A phenylalanine on an exposed strand, with an arginine to one side and a run of three acidic residues to the other, marks this site on a PilZ domain-containing protein from Thalassoglobus. The design that faces it is a 78-residue minibinder, which meets the target mainly through two helices.

Target sequence: MSSSSKSTSETSTPVCRRKGERSPLPVEVKILVAERAISGIVRDVTMDTKGGGHAIGISLMHFEPLSVDSEYVCQTVTQVKQLPGEFKVQVRWCRYFEDEAFVSGGIIQ

Starting binder: MSKRKERRKDLRKFGRIMTKLLIEQGYSLNPNFKTGKGVFSKQYLNALARVYKDYVKRKYNVDLSVEEIIESFLKSIQ

Folding the sequences together gives this model.
């Protein structure tokens, strides 16, 4: 019974933006921009389906724009198991959010 | 003009940002309504309030406390 349910239409769910579950992760981060750090917050992370609890994607909120295709070193202010204390994000998109806030999404390197 | 008006303006900006963030994340803003993930976590609110306080101090030299940011937001959704 259990094995027959595996081979049905599992590939019919193309995972565009909904691949992996997004986990809200209310973590303050410092984003190193050139020679300074700006404060931001993680909005959510995307976990690898094969990863051991490590994020492969991240969405951030911050109060100045970041450059698309650039890499930024980020440091969590509070330790969480989904993210290392320091990691790099390659920014894939950045957009205006509300008032003076921006949001960005990227890949954890 | 009035420093009180500038502080209230900055507090309202936080309210709009936090409200939009919570709605996009699927949280209910009304503790009596359960939609999506339910009611937002205090950890999320505290984290964004700290980030916003730092930003406003750096950009506008205005000292908001985390407490007043949170109080203002919570009143705005009641």

Each variant is made from the working design, the best so far, and compared with it. All structures and binding effects here are computed, and only experiments could confirm them.

## E24W and Y55I

On helix 1, binder E24 forms salt bridges with target R43 and R95 and rests against that phenylalanine, F97. On helix 2, Y55 touches target F63 and hydrogen-bonds to E100. Is the variant with E24W and Y55I a weaker or stronger partner?

Much weaker, by prediction. W24 lies against target R43 and V103 without the salt bridges, and I55 keeps only F63. The lost polar bonds probably matter, though neither change can be singled out.

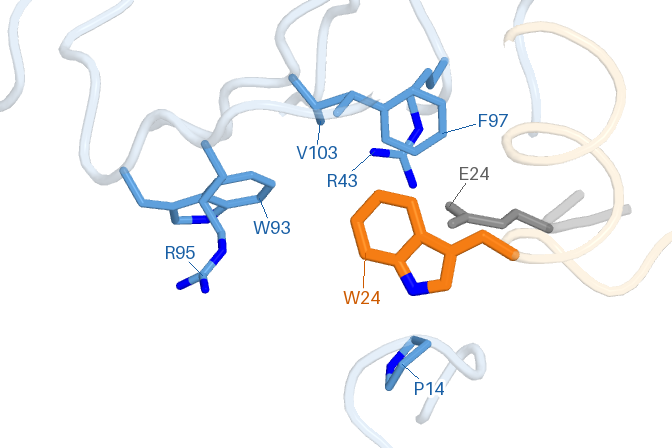
E24W near target R43, R95, F97 and V103, with the old side chain gray, the new one orange and target residues blue. Dashes in these pictures mark polar contacts in a single prediction; the discussion ignores those that don't recur across predictions.

## K20W

Binder K20, on helix 1, lies along target F97 and E98, hydrogen-bonding to the backbone of the first and forming a salt bridge with the second. Would the K20W variant bind less well than the working design?

Yes, far less well in the model. W20 touches target F97 and V103 but makes neither bond, and binder R16 and I17 also lose contacts. The bulky ring seems to unsettle its neighbors.

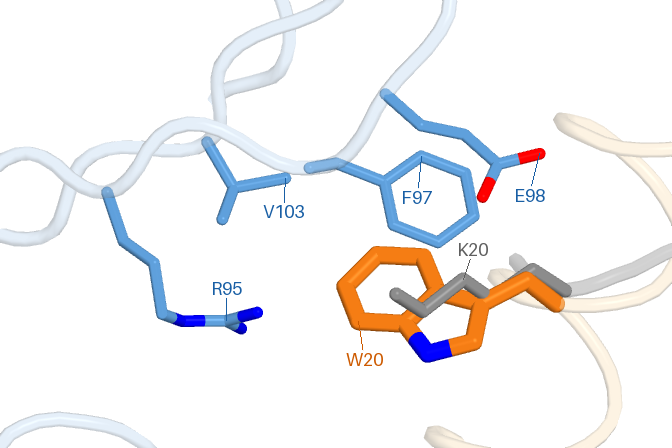
K20W beside target R95, F97, E98 and V103.

## D54F

Binder D54, on helix 2, hydrogen-bonds to target S39. If we introduce D54F, should we expect improvement?

No, expect no meaningful difference. F54 only grazes target E28, which suggests that the bond to S39 is dispensable. The working design keeps D54.

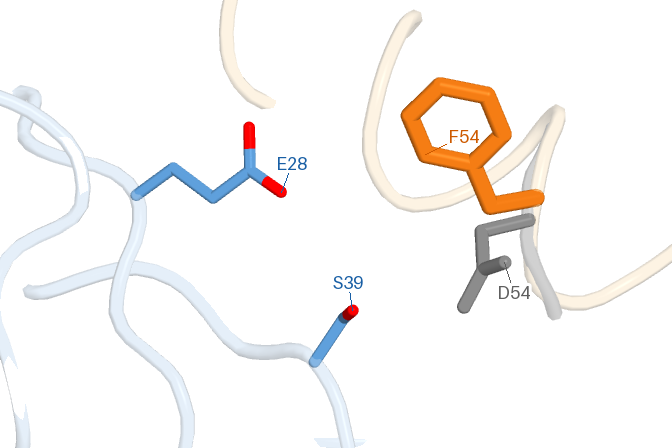
D54F with target E28 and S39.

## A47Y

The small binder residue A47, on helix 2, sits against target I41. Is the A47Y variant likely to gain or lose affinity?

It is predicted to lose affinity. Y47 meets target P26 instead of I41, perhaps because the ring cannot fit where the methyl group does.

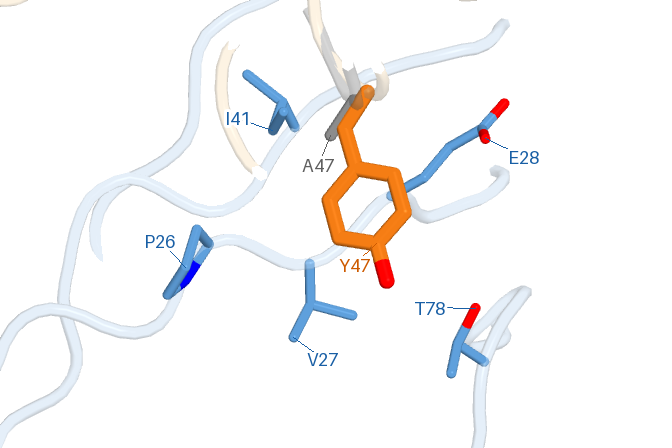
A47Y near target P26, E28 and I41.

## Y55W and R58I

Binder Y55 contacts target F63 and E100. A turn further along helix 2, R58 hydrogen-bonds to the backbone of target A37 but lies near the like charge of K30. Are Y55W and R58I together likely to strengthen binding?

No, the computed effect is neutral, and neither is kept. W55 covers F63 and E100 without the hydrogen bond, I58 has no lasting contact, and binder Q43 picks up target P26. An aromatic ring may suffice at 55, or gains and losses may cancel.

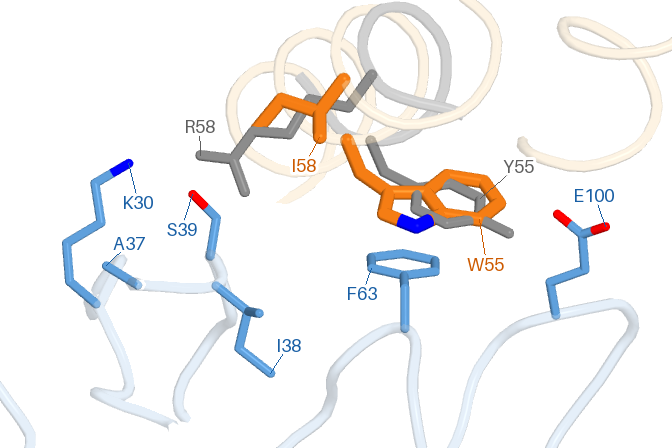
Y55W and R58I with target K30, A37, F63 and E100.

## K13R and R50N

Binder K13, on helix 1, touches target D99 and forms a salt bridge with E100, while R50, on helix 2, forms one with target E28. Do K13R and R50N make a weaker or stronger partner?

Weaker, the prediction indicates. R13 preserves the lysine's interactions, whereas N50 hardly reaches E28. That broken salt bridge is the likelier cause, although neither change is tested alone.

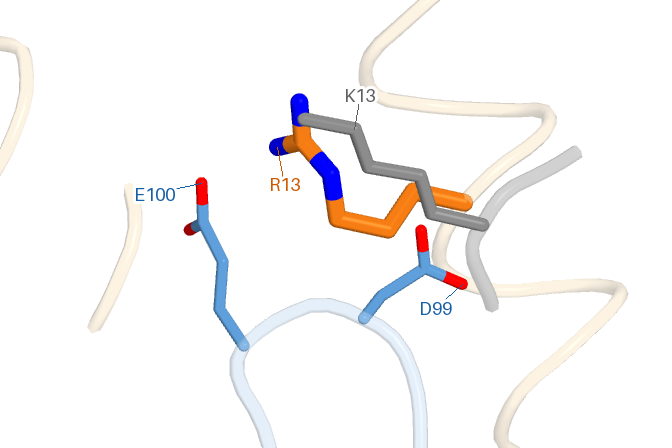
K13R beside target D99 and E100.

## Y60L

Binder Y60, on helix 2, leans on target E100 and hydrogen-bonds to it. Would the Y60L variant bind less well?

No, it is predicted to bind about as well. L60 makes no consistent contact, so the tyrosine's interaction appears to add little. With nothing gained, Y60 stays.

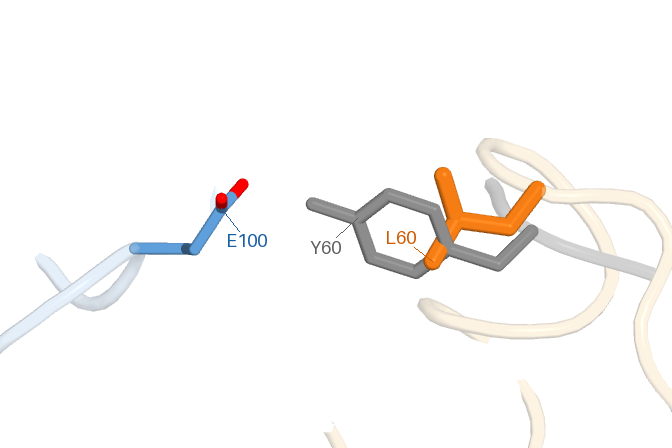
Y60L with target E100.

## I17P and K37L

Binder I17, on helix 1, nestles among target M61, F63, F97, E98, D99 and A101. K37, in a binder loop, touches target P24. Should we expect I17P with K37L to improve the binder?

No, expect a steep decline. P17 loses the hydrophobic M61, F63 and F97, and L37 lets go of P24. Proline also lacks the backbone hydrogen that a helix needs, making it the main suspect, though K37L may contribute.

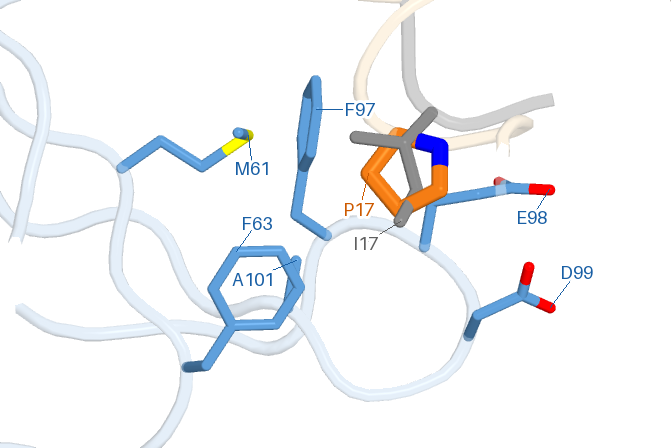
I17P among target M61, F63, F97, E98, D99 and A101.

## I17V

I17V shortens the same binder side chain by one carbon where it meets target M61, F63 and F97. Is this variant likely to gain or lose affinity?

Neither: predicted affinity holds, and I17 remains. V17 gives up target F63 and D99 but retains M61, F97, E98 and A101. A smaller branched hydrophobic residue apparently fills enough of the space.

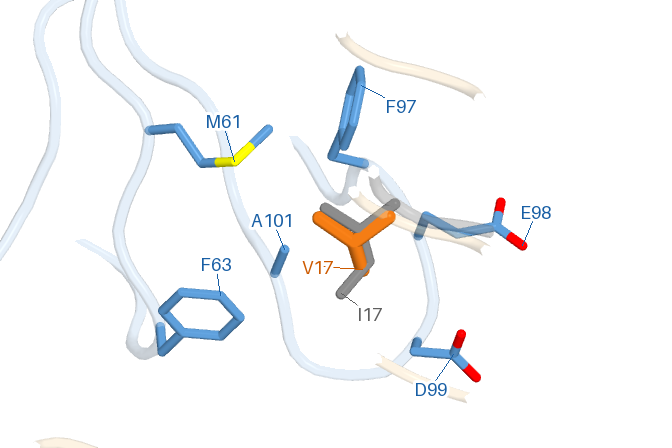
I17V among target M61, F63, F97, E98, D99 and A101.

## K20I

Binder K20 offers target F97 and E98 both a hydrocarbon stem and a charged tip. Is the purely hydrophobic change K20I likely to strengthen binding?

No, it is predicted to weaken it. I20 still touches both residues, but the hydrogen bond and salt bridge vanish, and binder R16 loses E98. Packing alone seems unable to replace the amino group.

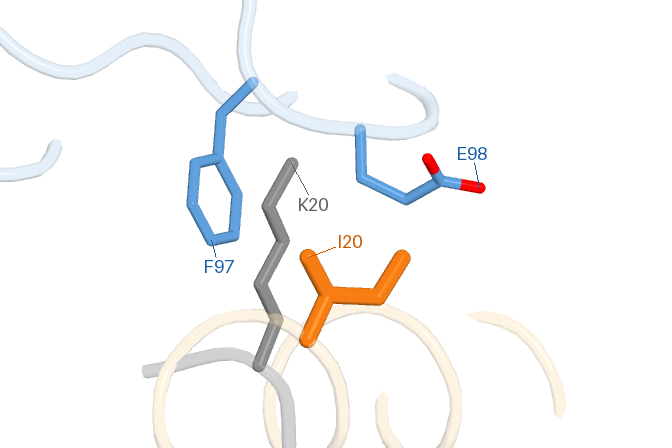
K20I beside target F97 and E98.

## R16E and K20E

On helix 1, binder R16 touches target E98 and forms a salt bridge with D99, while K20 pairs with E98. Is a variant carrying R16E and K20E a weaker or stronger partner?

Far weaker, as computed. The binder cannot be placed reliably, so its new contacts are unknown. Repulsion between the added glutamates and the acidic run from E98 to E100 is a natural explanation.

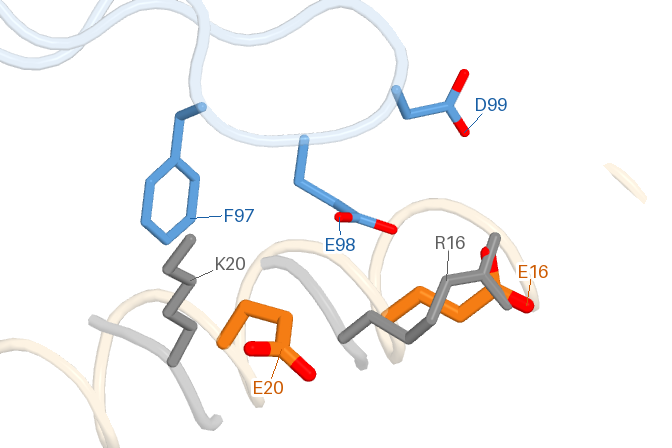
R16E and K20E with target F97, E98 and D99.

## K13M and T35G

Binder K13 touches target D99 and pairs with E100, whereas T35, in a binder loop, has no regular contact with the target. Would a variant with K13M and T35G bind less well?

No, it is predicted to bind better, and both changes enter the working design. M13 lies along D99 and E100 with no salt bridge, and G35 has no steady contact either. Target I41 gains contact with binder V51 and loses it with Y44. Methionine's packing may help, or glycine may let the loop relax, but their shares cannot be separated.

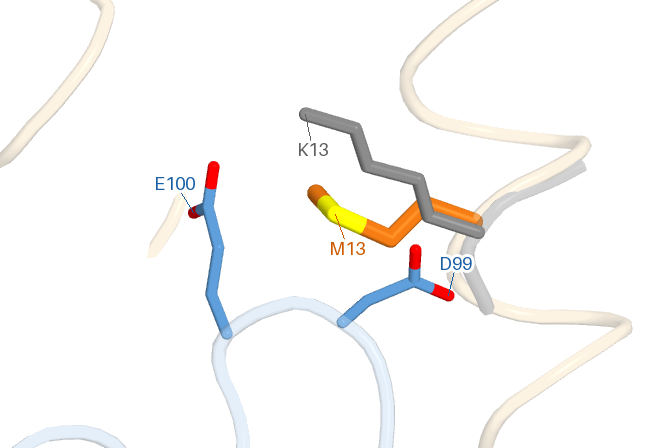
K13M beside target D99 and E100.

## V51R

Binder V51, on helix 2, sits against target E28, S39, G40, I41 and F63. If we introduce V51R, should we expect improvement?

No, expect a large decline, with no dependable model of the complex. Although E28 offers an opposite charge, the space over G40 is probably too tight and too nonpolar for arginine.

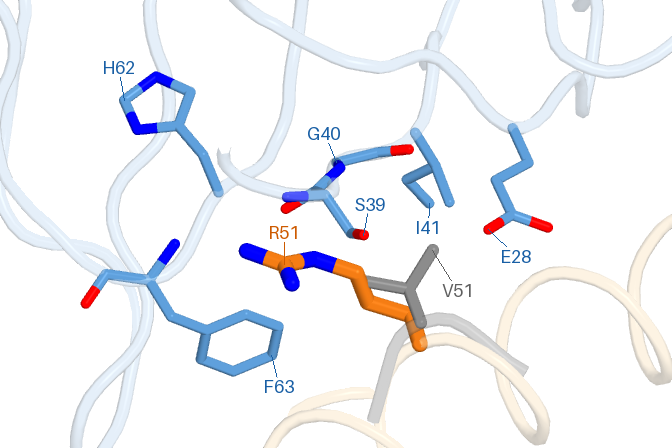
V51R, overlaid on the working design's pose, with target E28, S39, G40, I41 and F63.

## M13H

Binder M13 now rests against target D99 and E100. Is the M13H variant likely to gain or lose affinity?

A loss is predicted, so M13 stays. H13 keeps D99 but misses E100. A long, flexible side chain may follow this target loop better than a compact ring does.

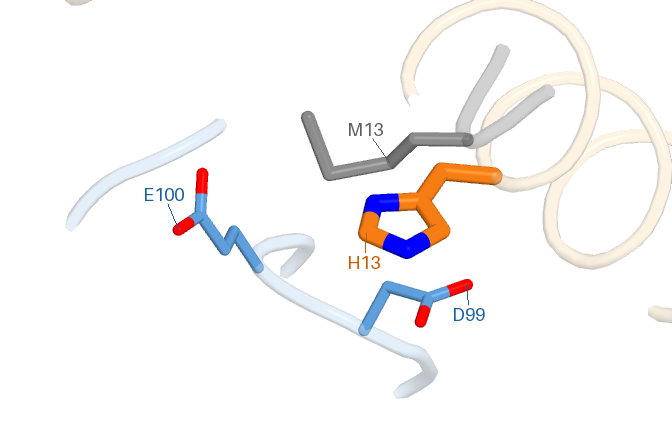
M13H beside target D99 and E100.

## K20Y and Y55K

Binder K20 bonds to target F97 and E98, and binder Y55 spans target F63 and E100. Are K20Y and Y55K together likely to strengthen binding?

No, modelled binding is far weaker, and no trustworthy arrangement emerges. The pair removes the amino group at 20 and the ring at 55, plausibly loosening both helices, although either change could dominate.

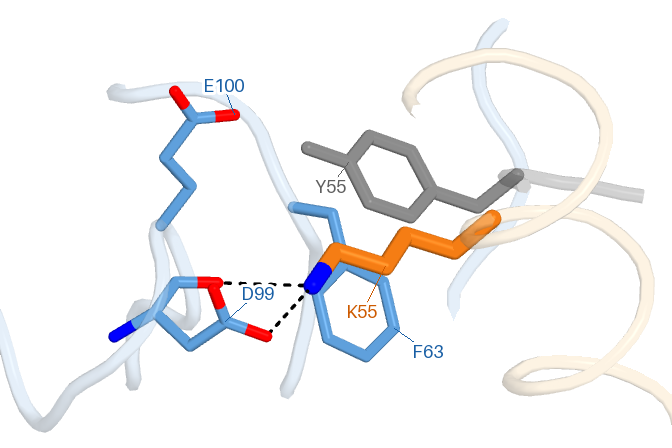
Y55K near target F63, D99 and E100.

## Q25M

Binder Q25, on helix 1, hydrogen-bonds to target D44. Is the Q25M variant a weaker or stronger partner?

Stronger, by prediction, and the change is kept. M25 lies against target R43 and D44, while binder Y44 gains contact with target R43 and binder L48 with target F63. Broader packing seems to outweigh the lost hydrogen bond.

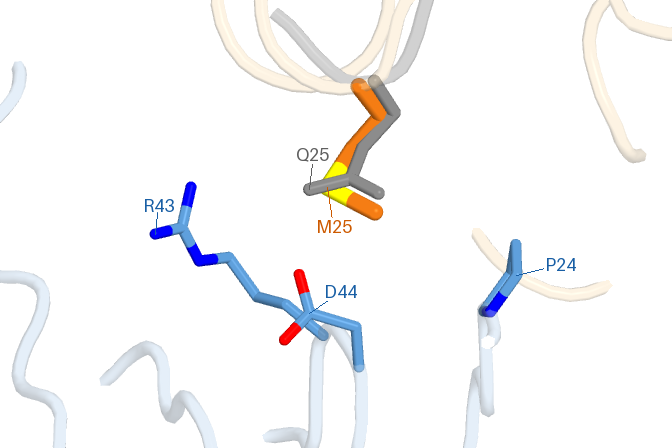
Q25M with target P24, R43 and D44.

## What the predictions favor

The best design carries K13M, T35G and Q25M. It is predicted to bind far better than the starting binder, and its interface is modelled with confidence.

Final binder: MSKRKERRKDLRMFGRIMTKLLIEMGYSLNPNFKGGKGVFSKQYLNALARVYKDYVKRKYNVDLSVEEIIESFLKSIQ

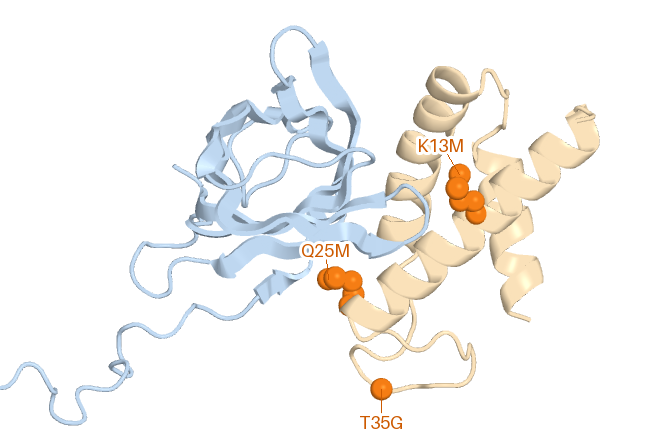
The whole final complex, with the target pale blue, the binder pale orange and side chains that differ from the start as orange spheres.

The predictions favor a hydrophobic center, with binder I17, L21, L48, V51 and Y52 covering target I41, M61, F63 and F97. Position 17 accepts isoleucine or valine, and compact residues fare better than tyrosine at 47 or arginine at 51. The roles of L21, L48 and Y52 rest on contacts alone.

Around that center, they favor matching charges. The clearest case is binder K20, whose tip reaches target E98 and the backbone of F97. Binder R16 facing target D99, E24 facing target R43 and R95, and an aromatic ring at 55 also look worth keeping, though that evidence comes from paired changes.

At the edges, the models favor methionine at binder positions 13 and 25, the former adopted together with glycine at 35, while the hydrogen bonds from 54 and 60 each appear optional. They argue against acidic residues opposite the target's acidic run, proline within helix 1, bulk or charge in the close-packed center, and giving up the lysine at 20.